# Nanobody substitutions along a tryptophan-bearing strand of a WG repeat protein

A tryptophan near the N-terminus is the landmark of this site, on a WG repeat-containing protein from Bacteroidales (the sequence may be just one domain). It sits in a β-strand, followed by valine and phenylalanine. The binder is a nanobody. Every structure and outcome here comes from computation, and no affinity has been measured.

Target: MDSTNWVFVDKEMNIISEEYEDVQPFNEGYAAVKKNNLWGYIDTTFQVKISYKYDQCSSFKNGLASFEIRGGKSLIIEGYINKKGEVVWQKEYSNWQ

Starting nanobody: QVQLVESGGGVVQAGGSLRLSCAASGSTLSSYNVAWYRQAPGNVRRLVAAISSSGSTINYEDSVRGRFTISRDNAENTVSLQMNSLKPEDTAIYYCNVLMRPGGGGAFKSSWGQGTQVTVSS

Predicted starting complex, target first:
């Protein structure tokens, strides 16, 4: 069975994080990581600082990261969060017919 | 992708020796960082020994340093763990782990073998 997941390691090649379904590189002290098909963010000590809840997200740049949350009935919320996970701006729309 | 098979486990008396082998198919182990982990009953999987793809960096857990030797054999496409002076506390399932592609920022893709049981009787 092929069980391939992403991990972070230290300089001595020790695995020092949980296994993730996907990862983005650390930037500005945070890395986006994916578990149970949702993204969240960990800090450099590999503690979850922003909980898993985003369907898509970016790395932090200038203190902000973009996100997307897909709600029920084709609702889409997209916007930006700060490093505390607080929404600083968002826009929502729905694709209904 | 890469498939890993551990072998060489078994039952041995305290003070004895075993040699574990991790063989790969589907890819060449010389391109990857390889480590042995072990998991005792009721415990988490812990690093035992690791060897870099170049062979230039080798790390051991403190409790096995001086007793265990990790080595790679590129001609055989294997990585081995020679275990000497075995103790009952070395009893565990031993897993081979491959760290494949660096993702930047310390991230790697990781693959595991199925494990091989080592039992050290007193």
């Amino acid at each position: 069975m092929d069980s391939t997941n992403w991990v972070f390691v230290d300089k001595e090649m020790n695995i020092i994080s949980e296994e993730y379904e996907d990862v983005q590189p650390f930037n500005e002290g945070y890395a986006a990581v994916k578990k149970n098909n949702l993204w969240g963010y960990i800090d450099t000590t590999f503690q979850v600082k922003i909980s898993y809840k985003y369907d898509q997200c970016s790395s932090f740049k200038n203190g902000l990261a973009s996100f997307e949350i897909r709600g029920g009935k084709s609702l889409i919320i997209e916007g930006y969060i700060n490093k505390k996970g607080e929404v600083v701006w968002q826009k929502e729309y729905s694709n209904w017919q | 992708q890469v498939q890993l098979v551990e072998s060489g486990g078994g039952v041995v008396q305290a003070g004895g020796s075993l040699r574990l082998s991790c063989a790969a198919s589907g890819s060449t182990l010389s391109s990857y960082n390889v480590a042995w982990y072990r998991q005792a009953p009721g415990n988490v999987r812990r690093l035992v020994a690791a060897i870099s793809s170049s062979g230039s960096t080798i790390n051991y857990e403190d409790s096995v340093r001086g007793r265990f030797t990790i080595s790679r054999d590129n001609a055989e496409n294997t990585v081995s763990l020679q275990m000497n002076s075995l103790k009952p506390e070395d009893t565990a399932i031993y897993y081979c782990n491959v760290l494949m592609r660096p993702g930047g920022g310390g991230a790697f893709k990781s693959s595991w073998g199925q494990g091989t049981q080592v039992t050290v009787s007193s």

Numbering runs sequentially along each chain rather than by an antibody scheme. Residues discussed with numbers up to 26 are the target's, and those from 33 upward are the binder's.

In the starting model, CDR3 lies alongside the target's strand. Binder G106, F108 and S110 form backbone hydrogen bonds with target V9, V7 and N5, respectively, while A107 rests on F8, K109 on T4 and W6, and L99 on V9. Outside CDR3, binder N33 and S52 contact target M13, framework Y37 and W112 contact I15, and W112 hydrogen-bonds to E19.

Each mutant is built from and compared with the reference, meaning the best design so far.

## M100F and K109P

Together, M100F and K109P are predicted to weaken binding severely. In CDR3, M100 only grazes target T4, whereas K109 lies against T4 and W6. The mutant cannot be placed reliably on the target. Proline removes the long side chain and restricts the backbone within the paired strand, so it is the likelier cause, though neither substitution is tested alone.

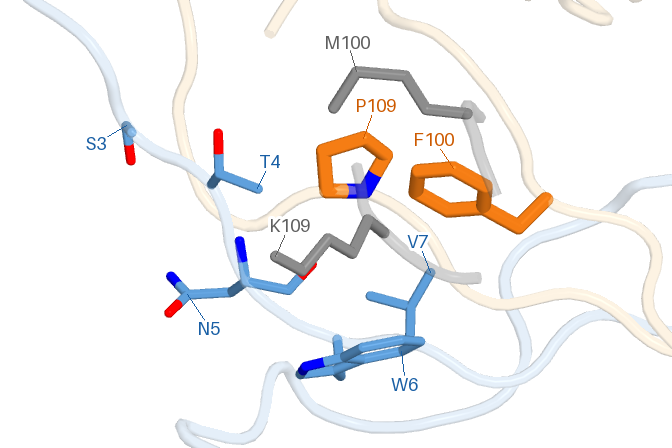
K109P and M100F overlaid on the reference pose near target T4 and W6, with old side chains gray, new ones orange and target residues blue. The close-ups each come from a single predicted structure, whose polar contacts are dashed; the text counts only contacts that most of the models share.

## I51L

With I51L, predicted binding is essentially unchanged. This CDR2 residue brushes target M13 as either isoleucine or leucine. Moving a branch point probably matters little with so slight a contact, and I51 stays.

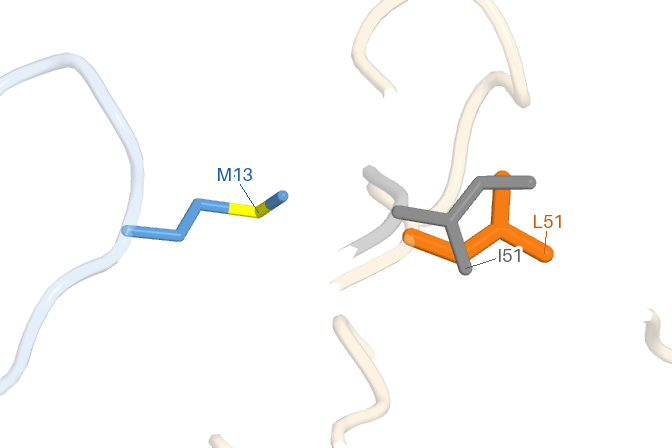
I51L beside target M13.

## S110P

S110P is expected to hurt badly. In the reference, S110 contacts target V7 and shares a backbone hydrogen bond with N5. The mutant has no convincing bound pose. Proline lacks an amide hydrogen and fits poorly into paired strands, which plausibly disrupts this end of CDR3.

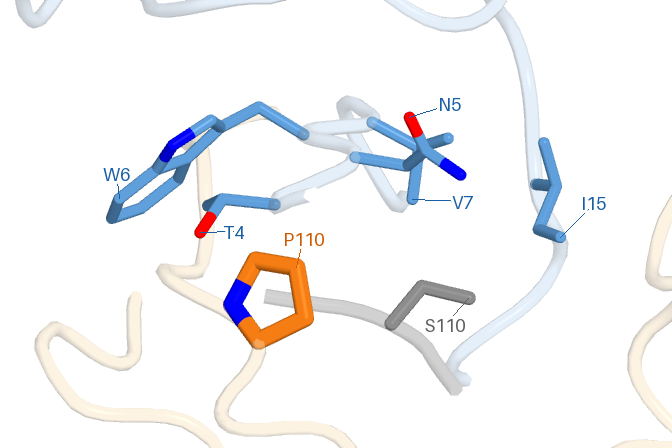
S110P near target N5, V7 and I15.

## G105P and F108E

The model makes the G105P/F108E mutant much less likely to bind. G105 merely skims target F8 and F26, but F108 covers V9 and pairs its backbone with V7. No dependable complex emerges. Glutamate would put a charge against valine, and proline would stiffen a glycine-rich turn. Either could be responsible.

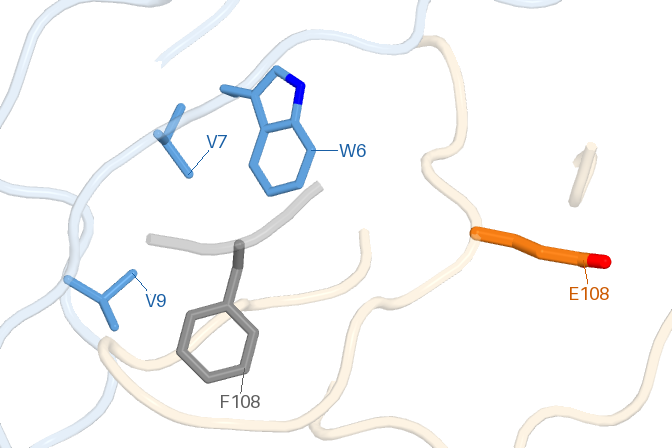
F108E laid onto the reference pose beside target W6, V7 and V9.

## S52D, L99G and K109S

Combining S52D, L99G and K109S is predicted to be very harmful. All three positions touch the target in the reference: S52 in CDR2 at M13, L99 at V9, and K109 at T4 and W6. The mutant's placement is uncertain. Shortening two side chains and adding a charge beside methionine could each remove useful nonpolar contact.

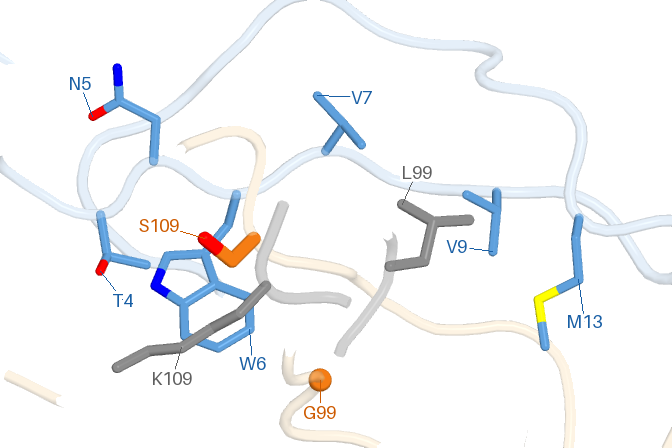
K109S and L99G near target T4, W6, V9 and M13.

## N59D, L99S and G105K

Predicted binding is reduced by N59D, L99S and G105K, and the pose becomes unreliable. N59 in CDR2 sits at the fringe of target E12, where aspartate might be repelled. Serine offers target V9 much less hydrophobic surface than leucine, and lysine adds bulk to the turn near F8 and F26. Their contributions cannot be separated.

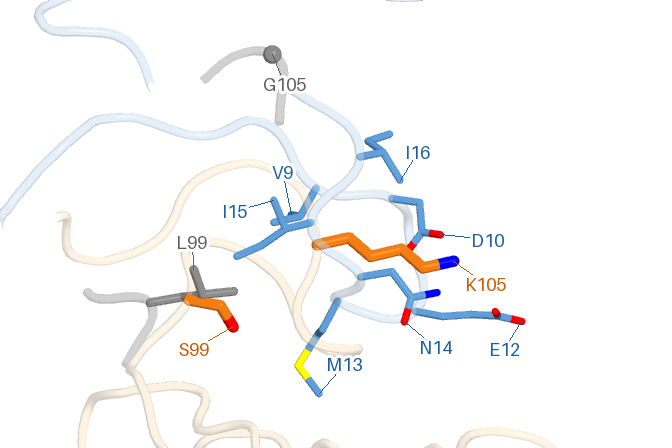
L99S and G105K overlaid on the reference pose near target V9, M13 and I15.

## G103P and A107V

The pair G103P and A107V is predicted to weaken binding sharply. G103 has only a glancing contact with target W6, while A107 sits against F8. The model finds no trustworthy arrangement for the mutant. Valine generally suits strands, so I suspect the proline distorts the CDR3 turn, but this pair cannot establish that.

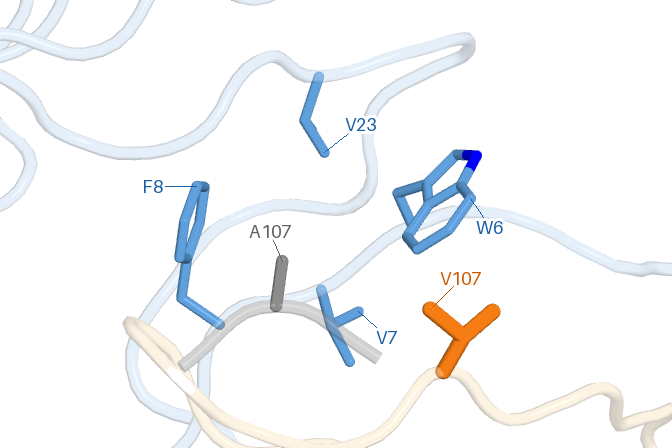
A107V laid onto the reference pose among target W6, F8 and V23.

## L99F

L99F alone is expected to hurt. The leucine near the base of CDR3 meets target V9, and with phenylalanine the complex is no longer well defined. Hydrophobicity alone seems insufficient in this background, though without a reliable pose the contacts cannot say why.

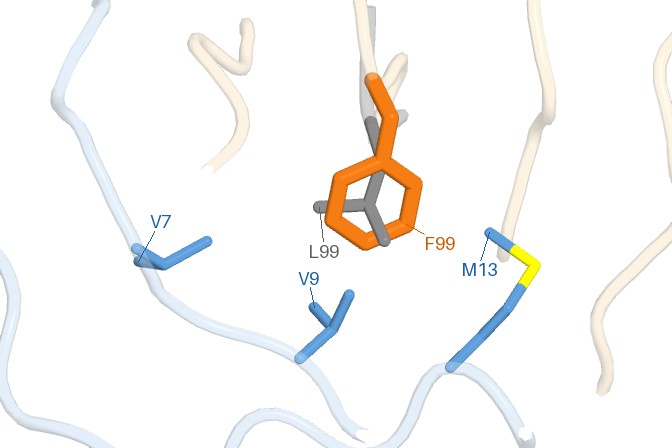
L99F near target V7, V9 and M13.

## S110T

S110T is predicted to strengthen binding. Threonine keeps the backbone hydrogen bond to target N5 and the contact with V7, and now also nestles against N5. Its extra methyl group and preference for strands are plausible reasons. The gain comes despite the loss of a hydrogen bond from binder S111 to target T4. This mutant becomes the reference.

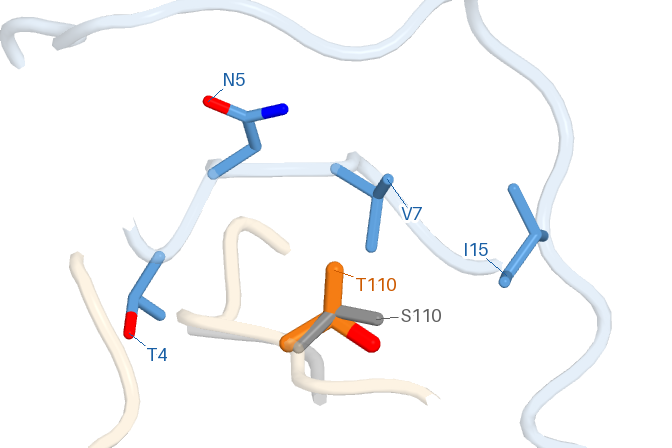
S110T beside target N5, V7 and I15.

## N33R, G104N and T110R

With N33R, G104N and T110R, predicted binding is greatly reduced. N33 in CDR1 contacts target M13, G104 lightly touches P25, and T110 fits against N5 and V7. The mutant has no credible docking. Long, charged arginines may suit neither the methionine nor the valine, and the turn also loses a flexible glycine.

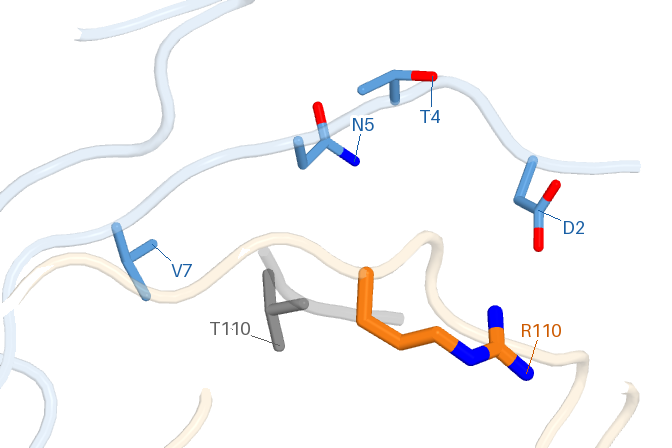
T110R near target D2, T4, N5 and V7.

## F108R

F108R makes the nanobody far less likely to bind, by the model. In this reference, the phenylalanine contacts both target V9 and M13, and its backbone pairs with V7. Arginine leaves the pose unresolved. It can make the same backbone bonds in principle, so this single substitution points to the side chain: the nonpolar patch appears to prefer a ring to a charge.

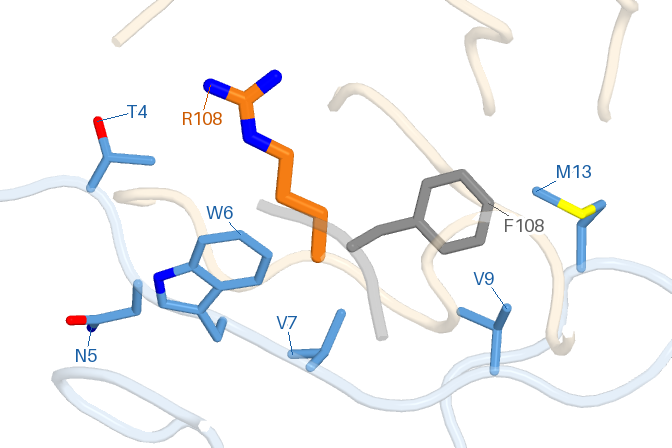
F108R overlaid on the reference pose near target V7, V9 and M13.

## N97P and A107W

N97P with A107W is predicted to be highly harmful. N97, at the start of CDR3, is in marginal contact with target I15, and A107 faces F8. No bound arrangement is well supported afterward. Proline could disturb the strand leading into CDR3, or tryptophan could be too bulky for the space beside F8.

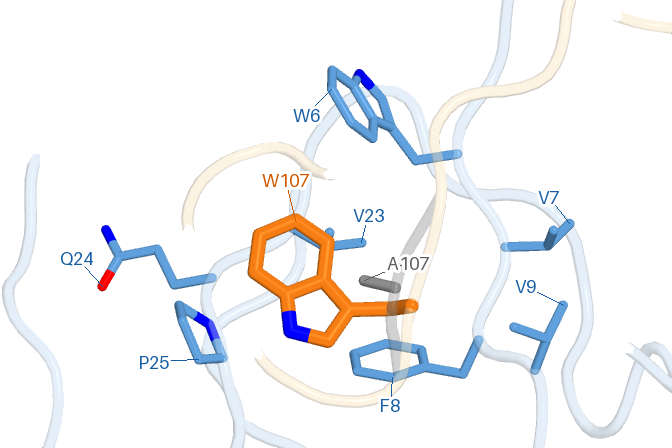
A107W among target W6, F8, V23 and P25.

## I51V

I51V is predicted to be harmless, with no real gain. Neither side chain makes a persistent target contact at this CDR2 position, which fits its tolerance of leucine too. The reference keeps I51.

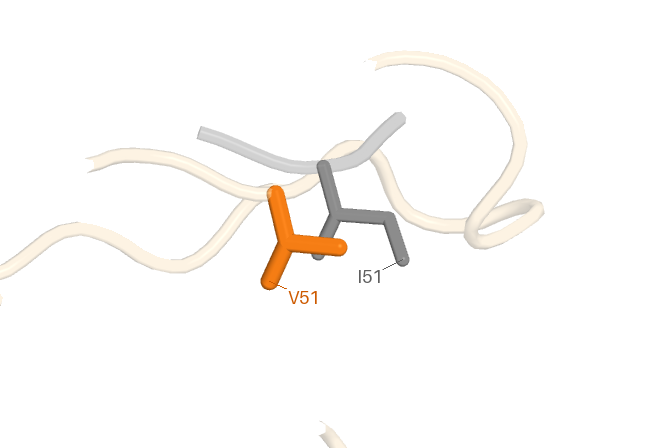
I51V, with no target residue close enough to be drawn.

## N59A, R101T and G106N

The combination of N59A, R101T and G106N is predicted to weaken binding. N59 and R101 give up faint contacts with target E12 and W6. N106 retains the backbone pairing with target V9 and adds another hydrogen bond to that backbone, while binder Y37 gains one to the backbone of M13.

However, binder L99 loses contact with V9 and F108 with M13. My reading is that the new hydrogen bonds do not repay the lost hydrophobic packing, though which substitution causes the shift is unknown.

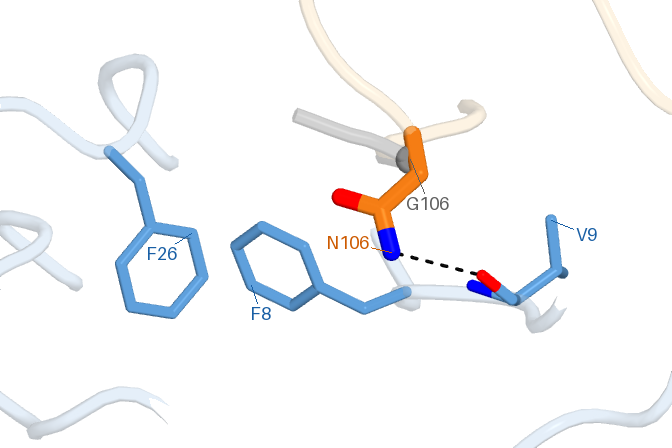
G106N beside target F8, V9 and F26.

## N33I, A107I and F108Y

Predicted binding is improved by N33I, A107I and F108Y. Where alanine reached only target F8, I107 spreads across W6, F8, V23, Q24 and P25. I33 keeps the contact with target M13, now through a nonpolar side chain. Y108 preserves the pairing with V7 and the contact with V9. Around M13, binder A50 and T57 move into contact as positions 99 and 108 lose it.

Filling the largely hydrophobic patch at 107 is an attractive explanation, but the credit belongs to the set. All three substitutions enter the reference.

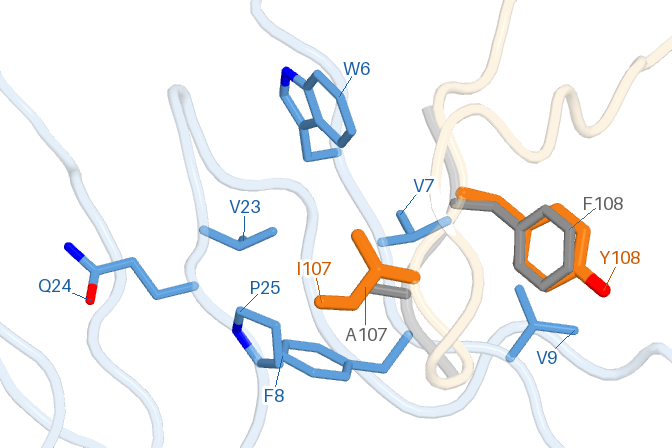
A107I and F108Y against target W6, F8, V9, V23 and P25.

## P102N and G106K

Introducing P102N and G106K is expected to hurt substantially. P102 has no lasting target contact, while G106 pairs with the backbone of target V9. The model cannot settle on a complex. Both mutants that replace G106 fare worse, suggesting that the turn favors glycine there, although both carry other changes.

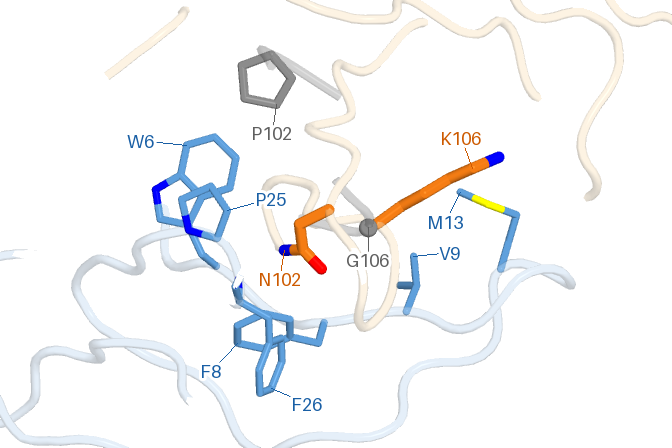
G106K and P102N near target W6, F8, V9 and F26.

## I33N, P102R and Y108R

The I33N/P102R/Y108R mutant is much less likely to bind, according to the model, and its pose is unreliable. It restores asparagine beside target M13, changes the noncontacting P102, and replaces the ring over target V9 with arginine. Arginine at 108 was already very damaging alone, so it could explain this result, leaving the effects of the other two hidden.

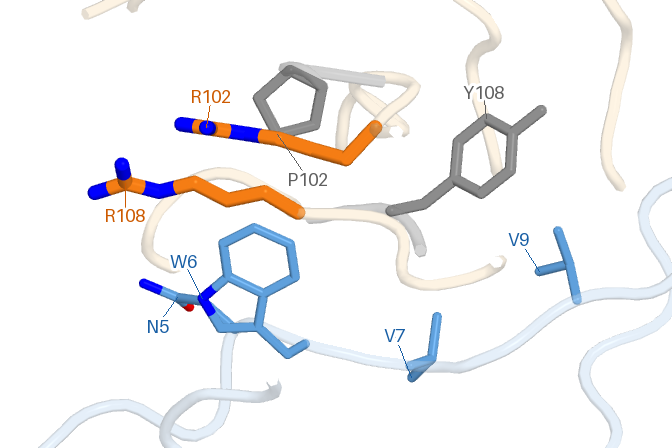
Y108R and P102R near target W6, V7 and V9.

## L99Y, P102T and I107L

L99Y, P102T and I107L leave predicted binding about unchanged. Y99 retains leucine's contacts with target V9 and I15, and adds both packing and a backbone-directed hydrogen bond at M13. T102 reaches target W6. Meanwhile, L107 keeps W6, F8 and V23 but loses Q24 and P25, and binder T110 no longer packs against N5.

Gains and losses may cancel, and the reference stays. A ring can evidently fit at 99 in this setting, so size alone does not explain the L99F result.

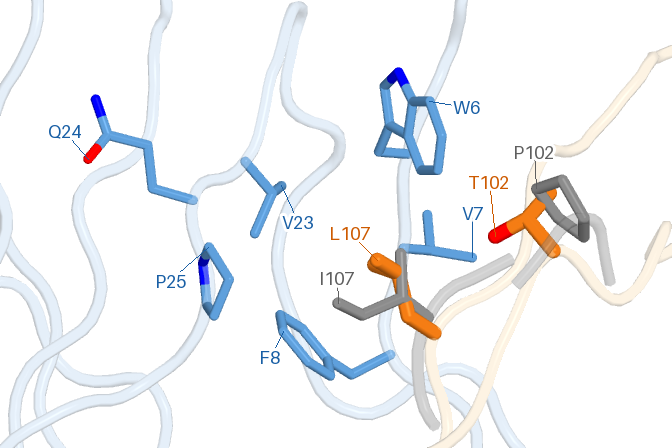
I107L and P102T near target W6, F8, V23 and P25.

## P102R and K109R

P102R together with K109R is expected to help. Where proline made no steady contact, R102 lies against target W6 and forms a salt bridge with D22. R109 maintains the contact lysine had with W6. Arginine suits this spot because its flat, charged end can rest on an aromatic ring or pair with a carboxylate.

The new contacts suggest R102 contributes, though it is not tested alone. Its earlier failure came alongside Y108R. Both substitutions are kept.

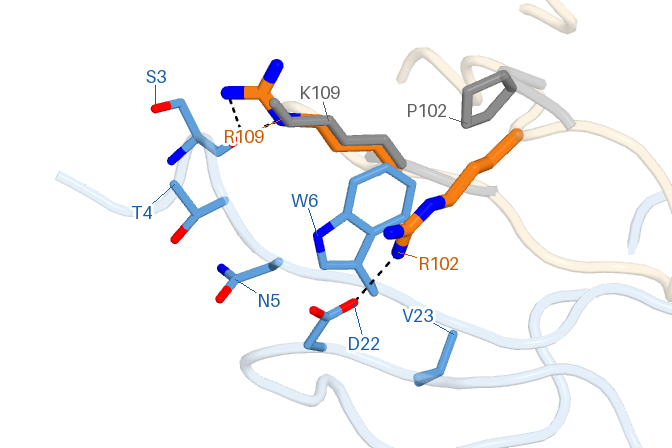
K109R and P102R around target W6, D22 and V23.

## What this target wants from a binder

The best design carries N33I, P102R, A107I, F108Y, K109R and S110T. Its predicted binding is far better than the starting nanobody's, and its modelled interface is confident.

Final nanobody: QVQLVESGGGVVQAGGSLRLSCAASGSTLSSYIVAWYRQAPGNVRRLVAAISSSGSTINYEDSVRGRFTISRDNAENTVSLQMNSLKPEDTAIYYCNVLMRRGGGGIYRTSWGQGTQVTVSS

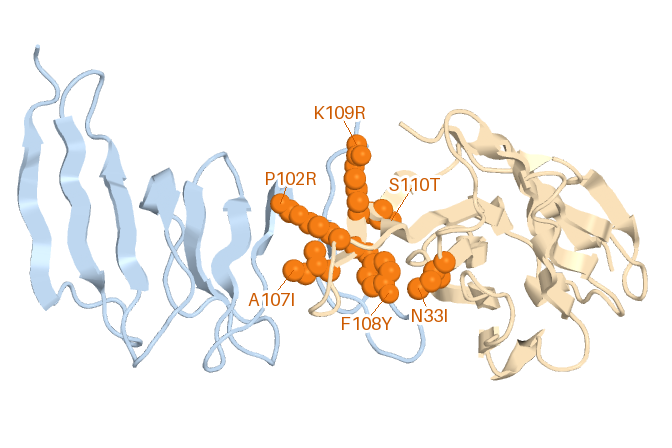
The final complex, with the target pale blue, the binder pale orange and side chains that differ from the start as orange spheres.

The predictions favor a CDR3 that pairs as a strand with target N5, V7 and V9 through binder positions 110, 108 and 106. They favor threonine at 110, phenylalanine or tyrosine at 108, and retaining glycine at 106. Threonine's advantage over serine is the only gain traced to a single substitution.

Around that strand, the favored side chains match the local surface. Isoleucine at 107 covers target W6, F8, V23 and P25, leucine at 99 meets V9 and I15, and isoleucine at 33 joins A50 and T57 around M13. Arginines at 102 and 109 contact target W6, with R102 also reaching D22. At the edges, binder N59 hydrogen-bonds to the backbone of target E12, and W112 to E19. Position 51 tolerates conservative changes without benefit.

The clearest things to avoid are proline at 110 and arginine at 108, with phenylalanine at 99 also unfavorable alone. Combined mutants add weaker warnings against new prolines elsewhere in CDR3, replacing the turn's glycines, shortening 99 or 109, and trading hydrophobic contact for extra hydrogen bonds. Overall, the predictions favor nonpolar side chains over target V9 and M13, with positive charge placed near W6 and D22.